# Nanobody variants against a BrnT family toxin

The target is a bacterial BrnT family toxin: MATWDEAKRRRNIKDHGLDFAGCEAIWDNFTITREDIRHAYGEKRLVTFGILEGDAVVMVHTERRAGPHIISLRKAEKHEARYYFKVAKDYFK

The starting nanobody, numbered sequentially rather than by an antibody scheme: QLQLVESGGGLVQAGGSMRLSCAASRNIRNYVMGWHRQAPGKQRELVAKIWVQVIIYADSVKGRFTISRDNTKNTVYLQMNSLKVEDTAVYYCAAFRISTKSEYWGQGTQVTVSS

Structure prediction before any mutation:
């Protein structure tokens, strides 16, 4: 079950137009997850590329006992979407 | 349970065109949708598949066939142009759900290309 900070959820809607509620659907499709090397201390942060509502998205999250804890969610930029779909095409071959 | 029903098959002259449709009983957004075909005496082979914007074609149909879908109608299409006698087969619609690895198949529709 995904969790989040409610203030961050509201900020994410304002800044990116995407709601953390319902984001678990990202794992219904192909995902690419890697460690966020920009984060030096605390909980390990992960970056997941995936699909929500037909759009490529980028999610930053941590792993907690209850499931993923969501930090941010935004639409993929063009080069990120190109990367994601290139990897996905090899996976689906 | 996902049900798939193909339509649009029949008899067509070589060089002609035909469009197949596959109606799904529910939302197909989260599925890899595809067309396969089986000619007499041959094994079933992939023709085309589509997932989101990723499209893959068999080499034998590239440039002649186009797969597309309309998620609002839960329908997948196969536009077949420049048809050859070798395209004669039963065409099957298939759906694959990534999260469960479940496969679903339609009953098939016959396509016959006469010279």
């Amino acid at each position: 079950m995904a969790t989040w900070d409610e203030a961050k959820r509201r900020r994410n809607i304002k800044d990116h137009g995407l709601d953390f509620a319902g984001c678990e659907a990202i794992w219904d499709n192909f995902t690419i997850t890697r460690e966020d090397i920009r984060h030096a201390y605390g909980e390990k942060r992960l970056v997941t590329f995936g699909i929500l509502e037909g759009d490529a998205v980028v999610m930053v999250h941590t792993e907690r006992r209850a499931g993923p804890h969501i930090i941010s969610l935004r639409k993929a930029e063009k080069h990120e979407a190109r990367y994601y779909f290139k990897v996905a095409k090899d996976y689906f071959k | 349970q996902l049900q798939l029903v193909e339509s649009g098959g029949g008899l067509v002259q070589a060089g002609g065109s035909m469009r197949l449709s596959c109606a799904a009983s529910r939302n197909i957004r989260n599925y890899v949708m595809g067309w396969h075909r089986q000619a007499p005496g041959k094994q079933r082979e992939l023709v085309a598949k589509i997932w989101v914007q990723v499209i893959i074609y068999a080499d034998s149909v590239k440039g002649r066939f186009t797969i597309s879908r309309d998620n609002t109608k839960n329908t997948v299409y196969l536009q077949m142009n420049s048809l050859k006698v070798e395209d004669t087969a039963v065409y099957y619609c298939a759906a694959f759900r990534i999260s469960t690895k479940s496969e679903y198949w339609g009953q098939g529709t016959q396509v016959t290309v006469s010279s």

All structures and binding outcomes here are computational predictions, and none has been measured.

## Variant 1: Asn30 to Gly and Gln53 to Arg

In the starting nanobody, the first baseline, Asn30 in CDR1 hydrogen-bonds to target Asn29, and Gln53 in CDR2 rests against target Phe85. With both mutated, the variant is expected to be a weaker binder and is dropped. Arg53 still lies against Phe85, but Gly30 only grazes target Asn29. The lost hydrogen bond is the likelier cause, although this pair alone cannot show that.

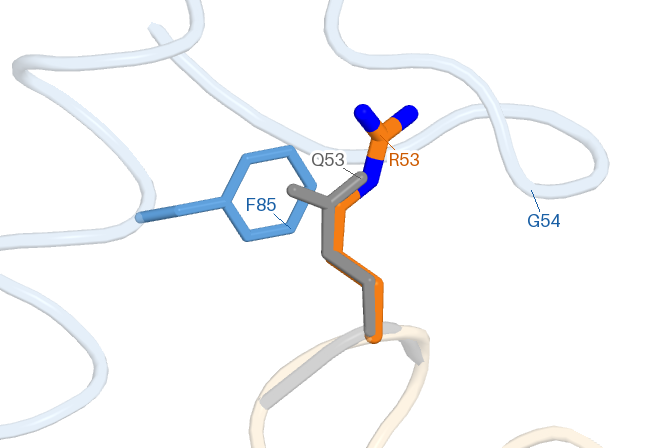
Gln53 to Arg, with the old side chain in gray, the new one in orange, and target Gly54 and Phe85 in blue. Only one of the repeated predictions is pictured each time, with dashes for its possible hydrogen bonds; the text follows the consensus of the predictions, so the two can differ.

## Variant 2: Ile56 to Arg

The binder's Ile56, in CDR2, sits against target Phe92 and Lys93. Arginine here is predicted to be very harmful, so the baseline stands. No reliable pose emerges for the complex. Plausibly the mutation removes a hydrophobic partner for the phenyl ring while putting a positive charge beside a lysine.

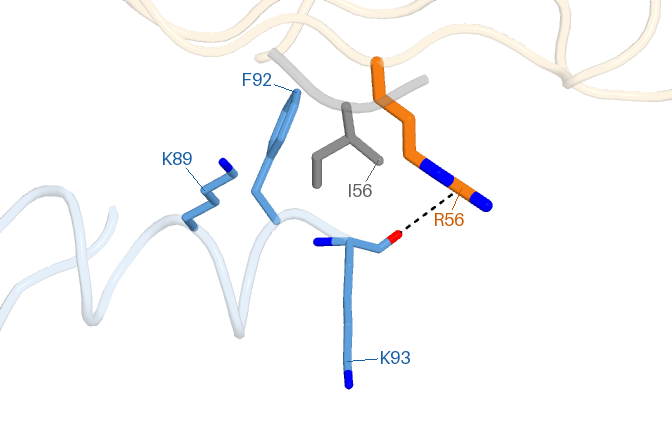
Ile56 to Arg, shown with target Lys89, Phe92 and Lys93.

## Variant 3: Gln53 to Arg

This time binder Gln53, which touches target Phe85, changes alone. The mutation is predicted to be harmless but brings no gain, and it is not kept. Arginine preserves the contact, probably because both side chains can lay methylene groups against a ring. That points to Asn30 to Gly as the costly part of variant 1.

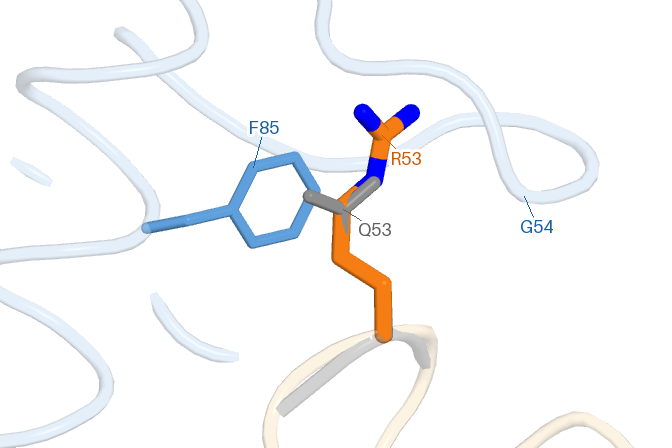
Gln53 to Arg beside target Gly54 and Phe85.

## Variant 4: Val54 to Phe and Ile98 to Trp

Val54 in CDR2 contacts target Phe85 and Lys89, while Ile98 in CDR3 contacts target Asn29 and Phe92. The doubly aromatic variant underperforms in silico and is set aside. Its placement on the target is uncertain, leaving no new contacts to interpret. Crowding is a reasonable guess, since both side chains grow, but either could be responsible.

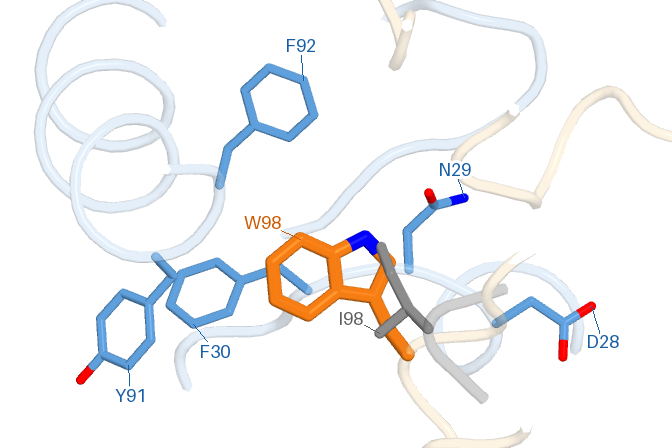
Ile98 to Trp among target Asp28, Asn29, Phe30, Tyr91 and Phe92.

## Variant 5: Trp51 to Val

Trp51 in CDR2 hydrogen-bonds to target Asn29 and nestles against that residue and the target's Phe30, Ile51, Tyr84, Phe85, Ala88 and Phe92. With valine, the nanobody is expected to be a far weaker binder, so tryptophan stays. The modelled complex has no dependable arrangement. Valine is hydrophobic too, but it is probably much too small to cover this aromatic patch, and its side chain cannot hydrogen-bond.

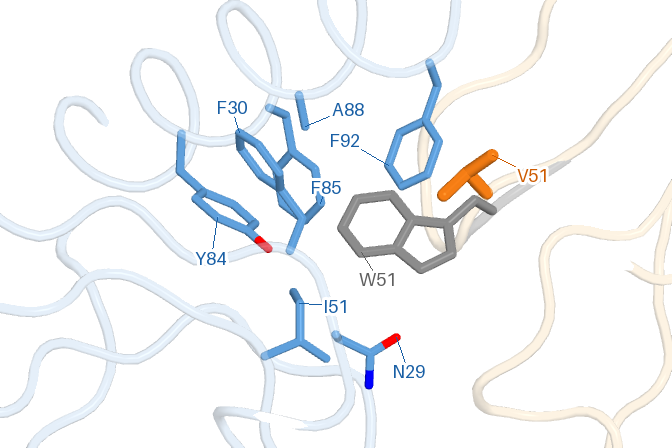
Trp51 to Val, laid onto the baseline's pose, with target Asn29, Phe30, Ile51, Tyr84, Phe85, Ala88 and Phe92.

## Variant 6: Ser99 to Lys

Ser99 in CDR3 lies against target Asp28. The lysine variant outperforms the baseline in silico and takes its place. Lys99 keeps the contact and adds a salt bridge to Asp28. The gain likely comes from pairing that carboxylate with a positive charge, which serine cannot supply.

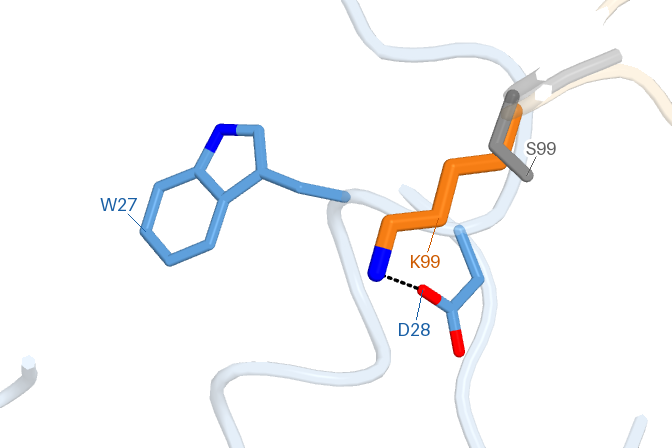
Ser99 to Lys next to target Trp27 and Asp28.

## Variant 7: Val54 to Phe

On the Lys99 baseline, the only change is at binder Val54, which meets Phe85 and Lys89 on a target helix. Phenylalanine is predicted to be very harmful and is not kept. No trustworthy pose results. Those target residues lie a helical turn apart, and the space beside them may fit a compact side chain but not a ring. This mutation could account for variant 4, though the effect of Ile98 to Trp remains unknown.

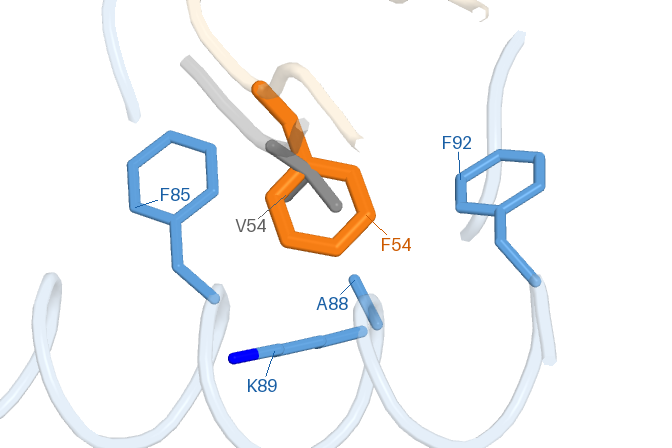
Val54 to Phe with target Phe85, Ala88, Lys89 and Phe92.

## Variant 8: Val32 to Glu

Val32 in CDR1 touches the ring of target Phe92. In silico, the glutamate variant underperforms by a wide margin, and valine is retained. The nanobody cannot be placed with confidence. A likely reason is the cost of stripping water from a carboxylate to hold it against a nonpolar ring.

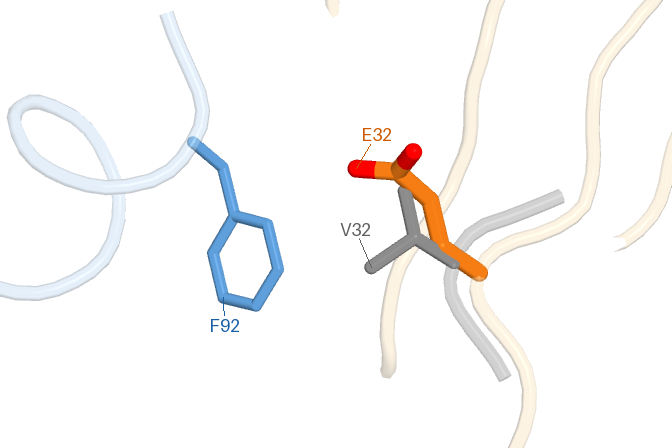
Val32 to Glu beside target Phe92.

## Variant 9: Trp51 to Phe and Ile56 to Leu

Binder Trp51 spans the aromatic patch and hydrogen-bonds to target Asn29, while binder Ile56 now contacts target Lys89, Phe92 and Lys93. The variant is expected to be a much weaker binder, and neither mutation is kept.

Leu56 holds the same partners as isoleucine. Phe51 still reaches target Asn29, Phe30 and Phe92, but loses the hydrogen bond and the packing with target Ile51, Tyr84, Phe85 and Ala88. The smaller ring therefore looks like the main cause, though a cost from leucine cannot be excluded.

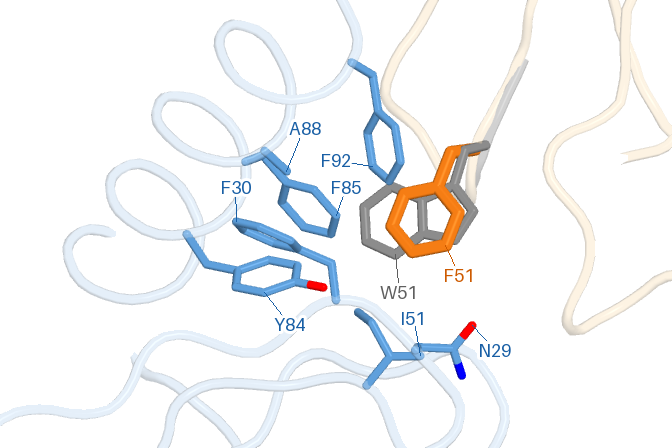
Trp51 to Phe amid target Asn29, Phe30, Ile51, Tyr84, Phe85, Ala88 and Phe92.

## Variant 10: Ile55 to Thr

Ile55 in CDR2 only brushes target Lys89. Threonine is predicted to be harmless, with no advantage, so the baseline is unchanged. Its contact with Lys89 is just as marginal, suggesting that this side chain contributes little to the interface.

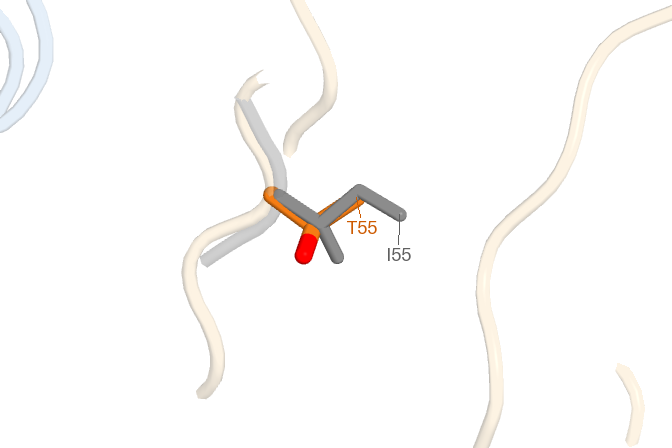
Ile55 to Thr, with no target residue near enough to be drawn.

## Variant 11: Arg29 to Lys and Lys99 to Phe

Arg29 in CDR1 forms a salt bridge with target Glu53 in the starting model but hardly reaches it in this baseline. Binder Lys99 pairs with target Asp28. Together the mutations are predicted to be very harmful, and both are discarded. The pose is unresolved. Since position 29 keeps its charge and Phe99 cannot form a salt bridge, losing the Asp28 pairing is the more plausible explanation.

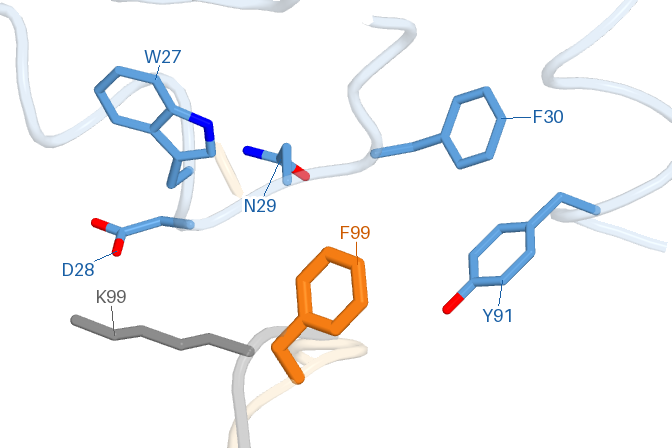
Lys99 to Phe with target Trp27, Asp28, Asn29, Phe30 and Tyr91.

## Variant 12: Asn30 to Trp and Val54 to Gln

The binder's Asn30 hydrogen-bonds to target Asn29, and its Val54 fits against target Phe85 and Lys89. This variant underperforms badly in silico, leaving the baseline in place. No convincing binding geometry is found. Either mutation might be responsible: one replaces a small polar partner with a bulky ring, and the other puts a longer, polar side chain at a hydrophobic contact.

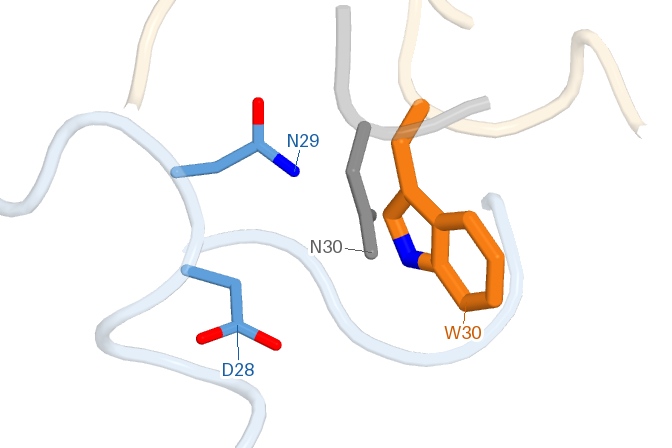
Asn30 to Trp near target Asp28 and Asn29.

## Variant 13: Gln53 to Arg

Binder Gln53 still leans on target Phe85, and it now changes with Lys99 present. The variant performs on a par with the baseline in silico, so glutamine stays. As in variant 3, arginine maintains the Phe85 contact, and its charge appears to add nothing.

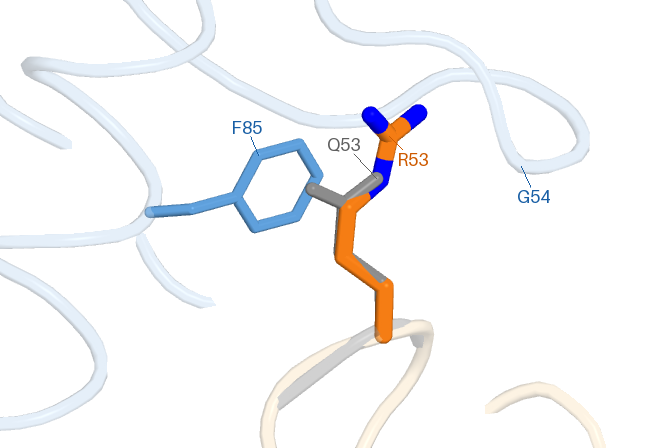
Gln53 to Arg, shown with target Gly54 and Phe85.

## Variant 14: Arg29 to Glu and Ile55 to Phe

Both binder residues are peripheral, with Arg29 skimming target Glu53 and Ile55 skimming target Lys89. The pair is predicted to be helpful, and both mutations enter the baseline. Binder Glu29 makes only glancing contact with target Asn29, as does Phe55 with target Lys89. These contacts do not explain the gain, and neither mutation can be credited alone.

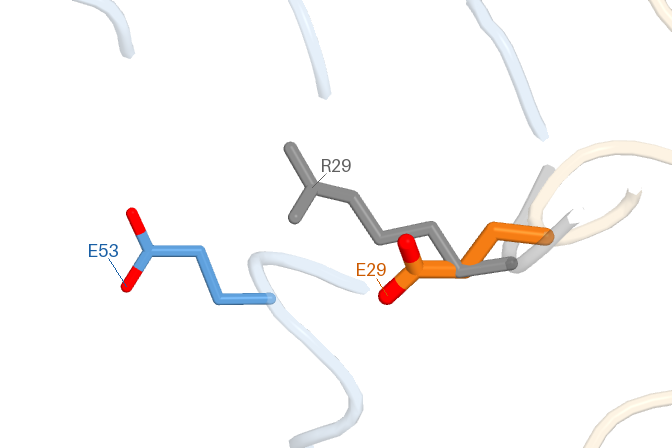
Arg29 to Glu with target Glu53.

## Variant 15: Val52 to Tyr and Arg97 to Gln

Val52 in CDR2 rests on target Ile51 and Phe85, whereas Arg97 in CDR3 has no consistent partner on the target. The variant is expected to be a stronger binder and becomes the baseline.

Tyr52 keeps both contacts and extends to target Gly54, while Gln97 also lacks a steady partner. Elsewhere, binder Asn30 gains packing against target Asn29. The tyrosine ring may cover surface that valine cannot reach, helped by glycine's lack of a side chain, but removing the charge at position 97 could also contribute.

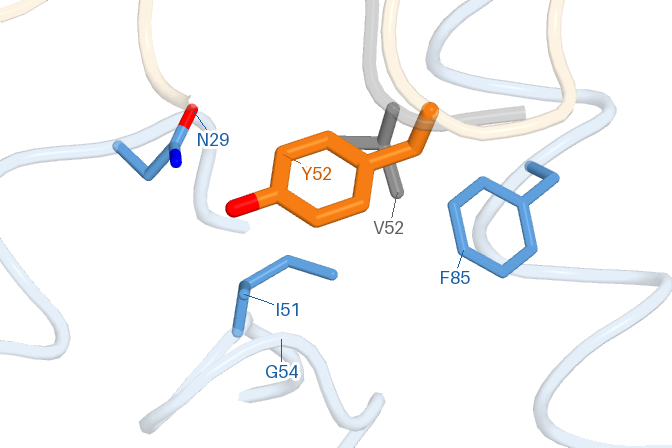
Val52 to Tyr with target Asn29, Ile51, Gly54 and Phe85.

## Variant 16: Val32 to Gln and Phe55 to Arg

Binder Val32 contacts target Phe92, and in this baseline binder Phe55 makes a backbone hydrogen bond to target Lys89. Changing both is predicted to be harmful, so the baseline holds.

Gln32 scarcely reaches Phe92, Arg55 keeps only a faint contact with Lys89, and binder Asn30 loses its packing against target Asn29. Along with variant 8, this suggests that position 32 prefers a nonpolar side chain, though an arginine near Lys89 may carry its own cost.

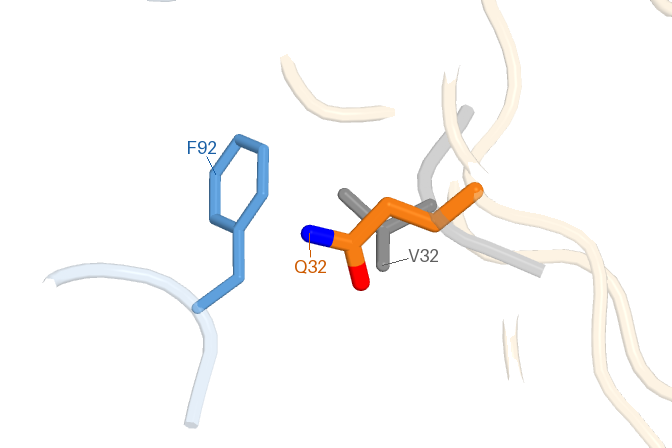
Val32 to Gln beside target Phe92.

## The final design

The best design overall is variant 15: QLQLVESGGGLVQAGGSMRLSCAASRNIENYVMGWHRQAPGKQRELVAKIWYQVFIYADSVKGRFTISRDNTKNTVYLQMNSLKVEDTAVYYCAAFQIKTKSEYWGQGTQVTVSS

It carries Arg29 to Glu, Val52 to Tyr, Ile55 to Phe, Arg97 to Gln and Ser99 to Lys. Its interface is modelled with confidence, and it is expected to be a much stronger binder than the starting nanobody.

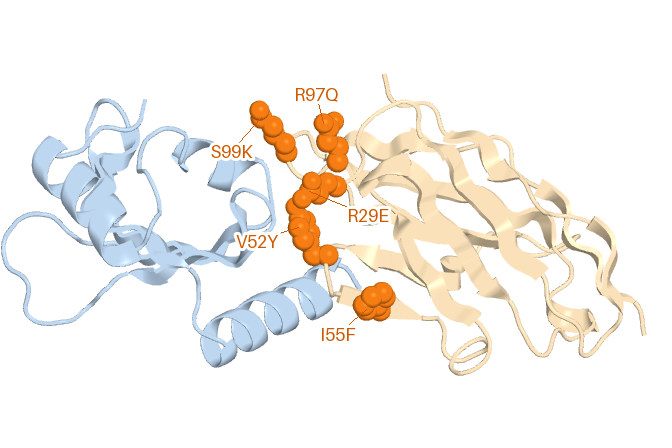
The final complex, with the target in pale blue, the binder in pale orange and the side chains that differ from the start as orange spheres.

## What this target wants from a binder

The predictions favor a hydrophobic center built on the binder's Trp51, which covers the patch around target Phe30, Phe85 and Phe92 while hydrogen-bonding to target Asn29. Around it they favor aliphatic side chains: binder Val32, Ile56 and Ile98 against target Phe92, and binder Val54 against target Phe85 and Lys89. Binder position 52 has room for tyrosine, although its benefit is seen only in a pair.

Polar contacts complete the modelled interface. Lysine at binder position 99, opposite target Asp28, is the one gain traceable to a single mutation. Binder Asn30 appears worth keeping for its hydrogen bond to target Asn29, and binder Lys49, never varied here, hydrogen-bonds to the backbone of target Phe92. Binder positions 29, 53 and 55 accept at least some substitutions.

The predictions argue against shrinking the binder's Trp51, enlarging its Val54, placing charge at positions 32 or 56 beside target Phe92, or giving up the polar partners of target Asp28 and Asn29.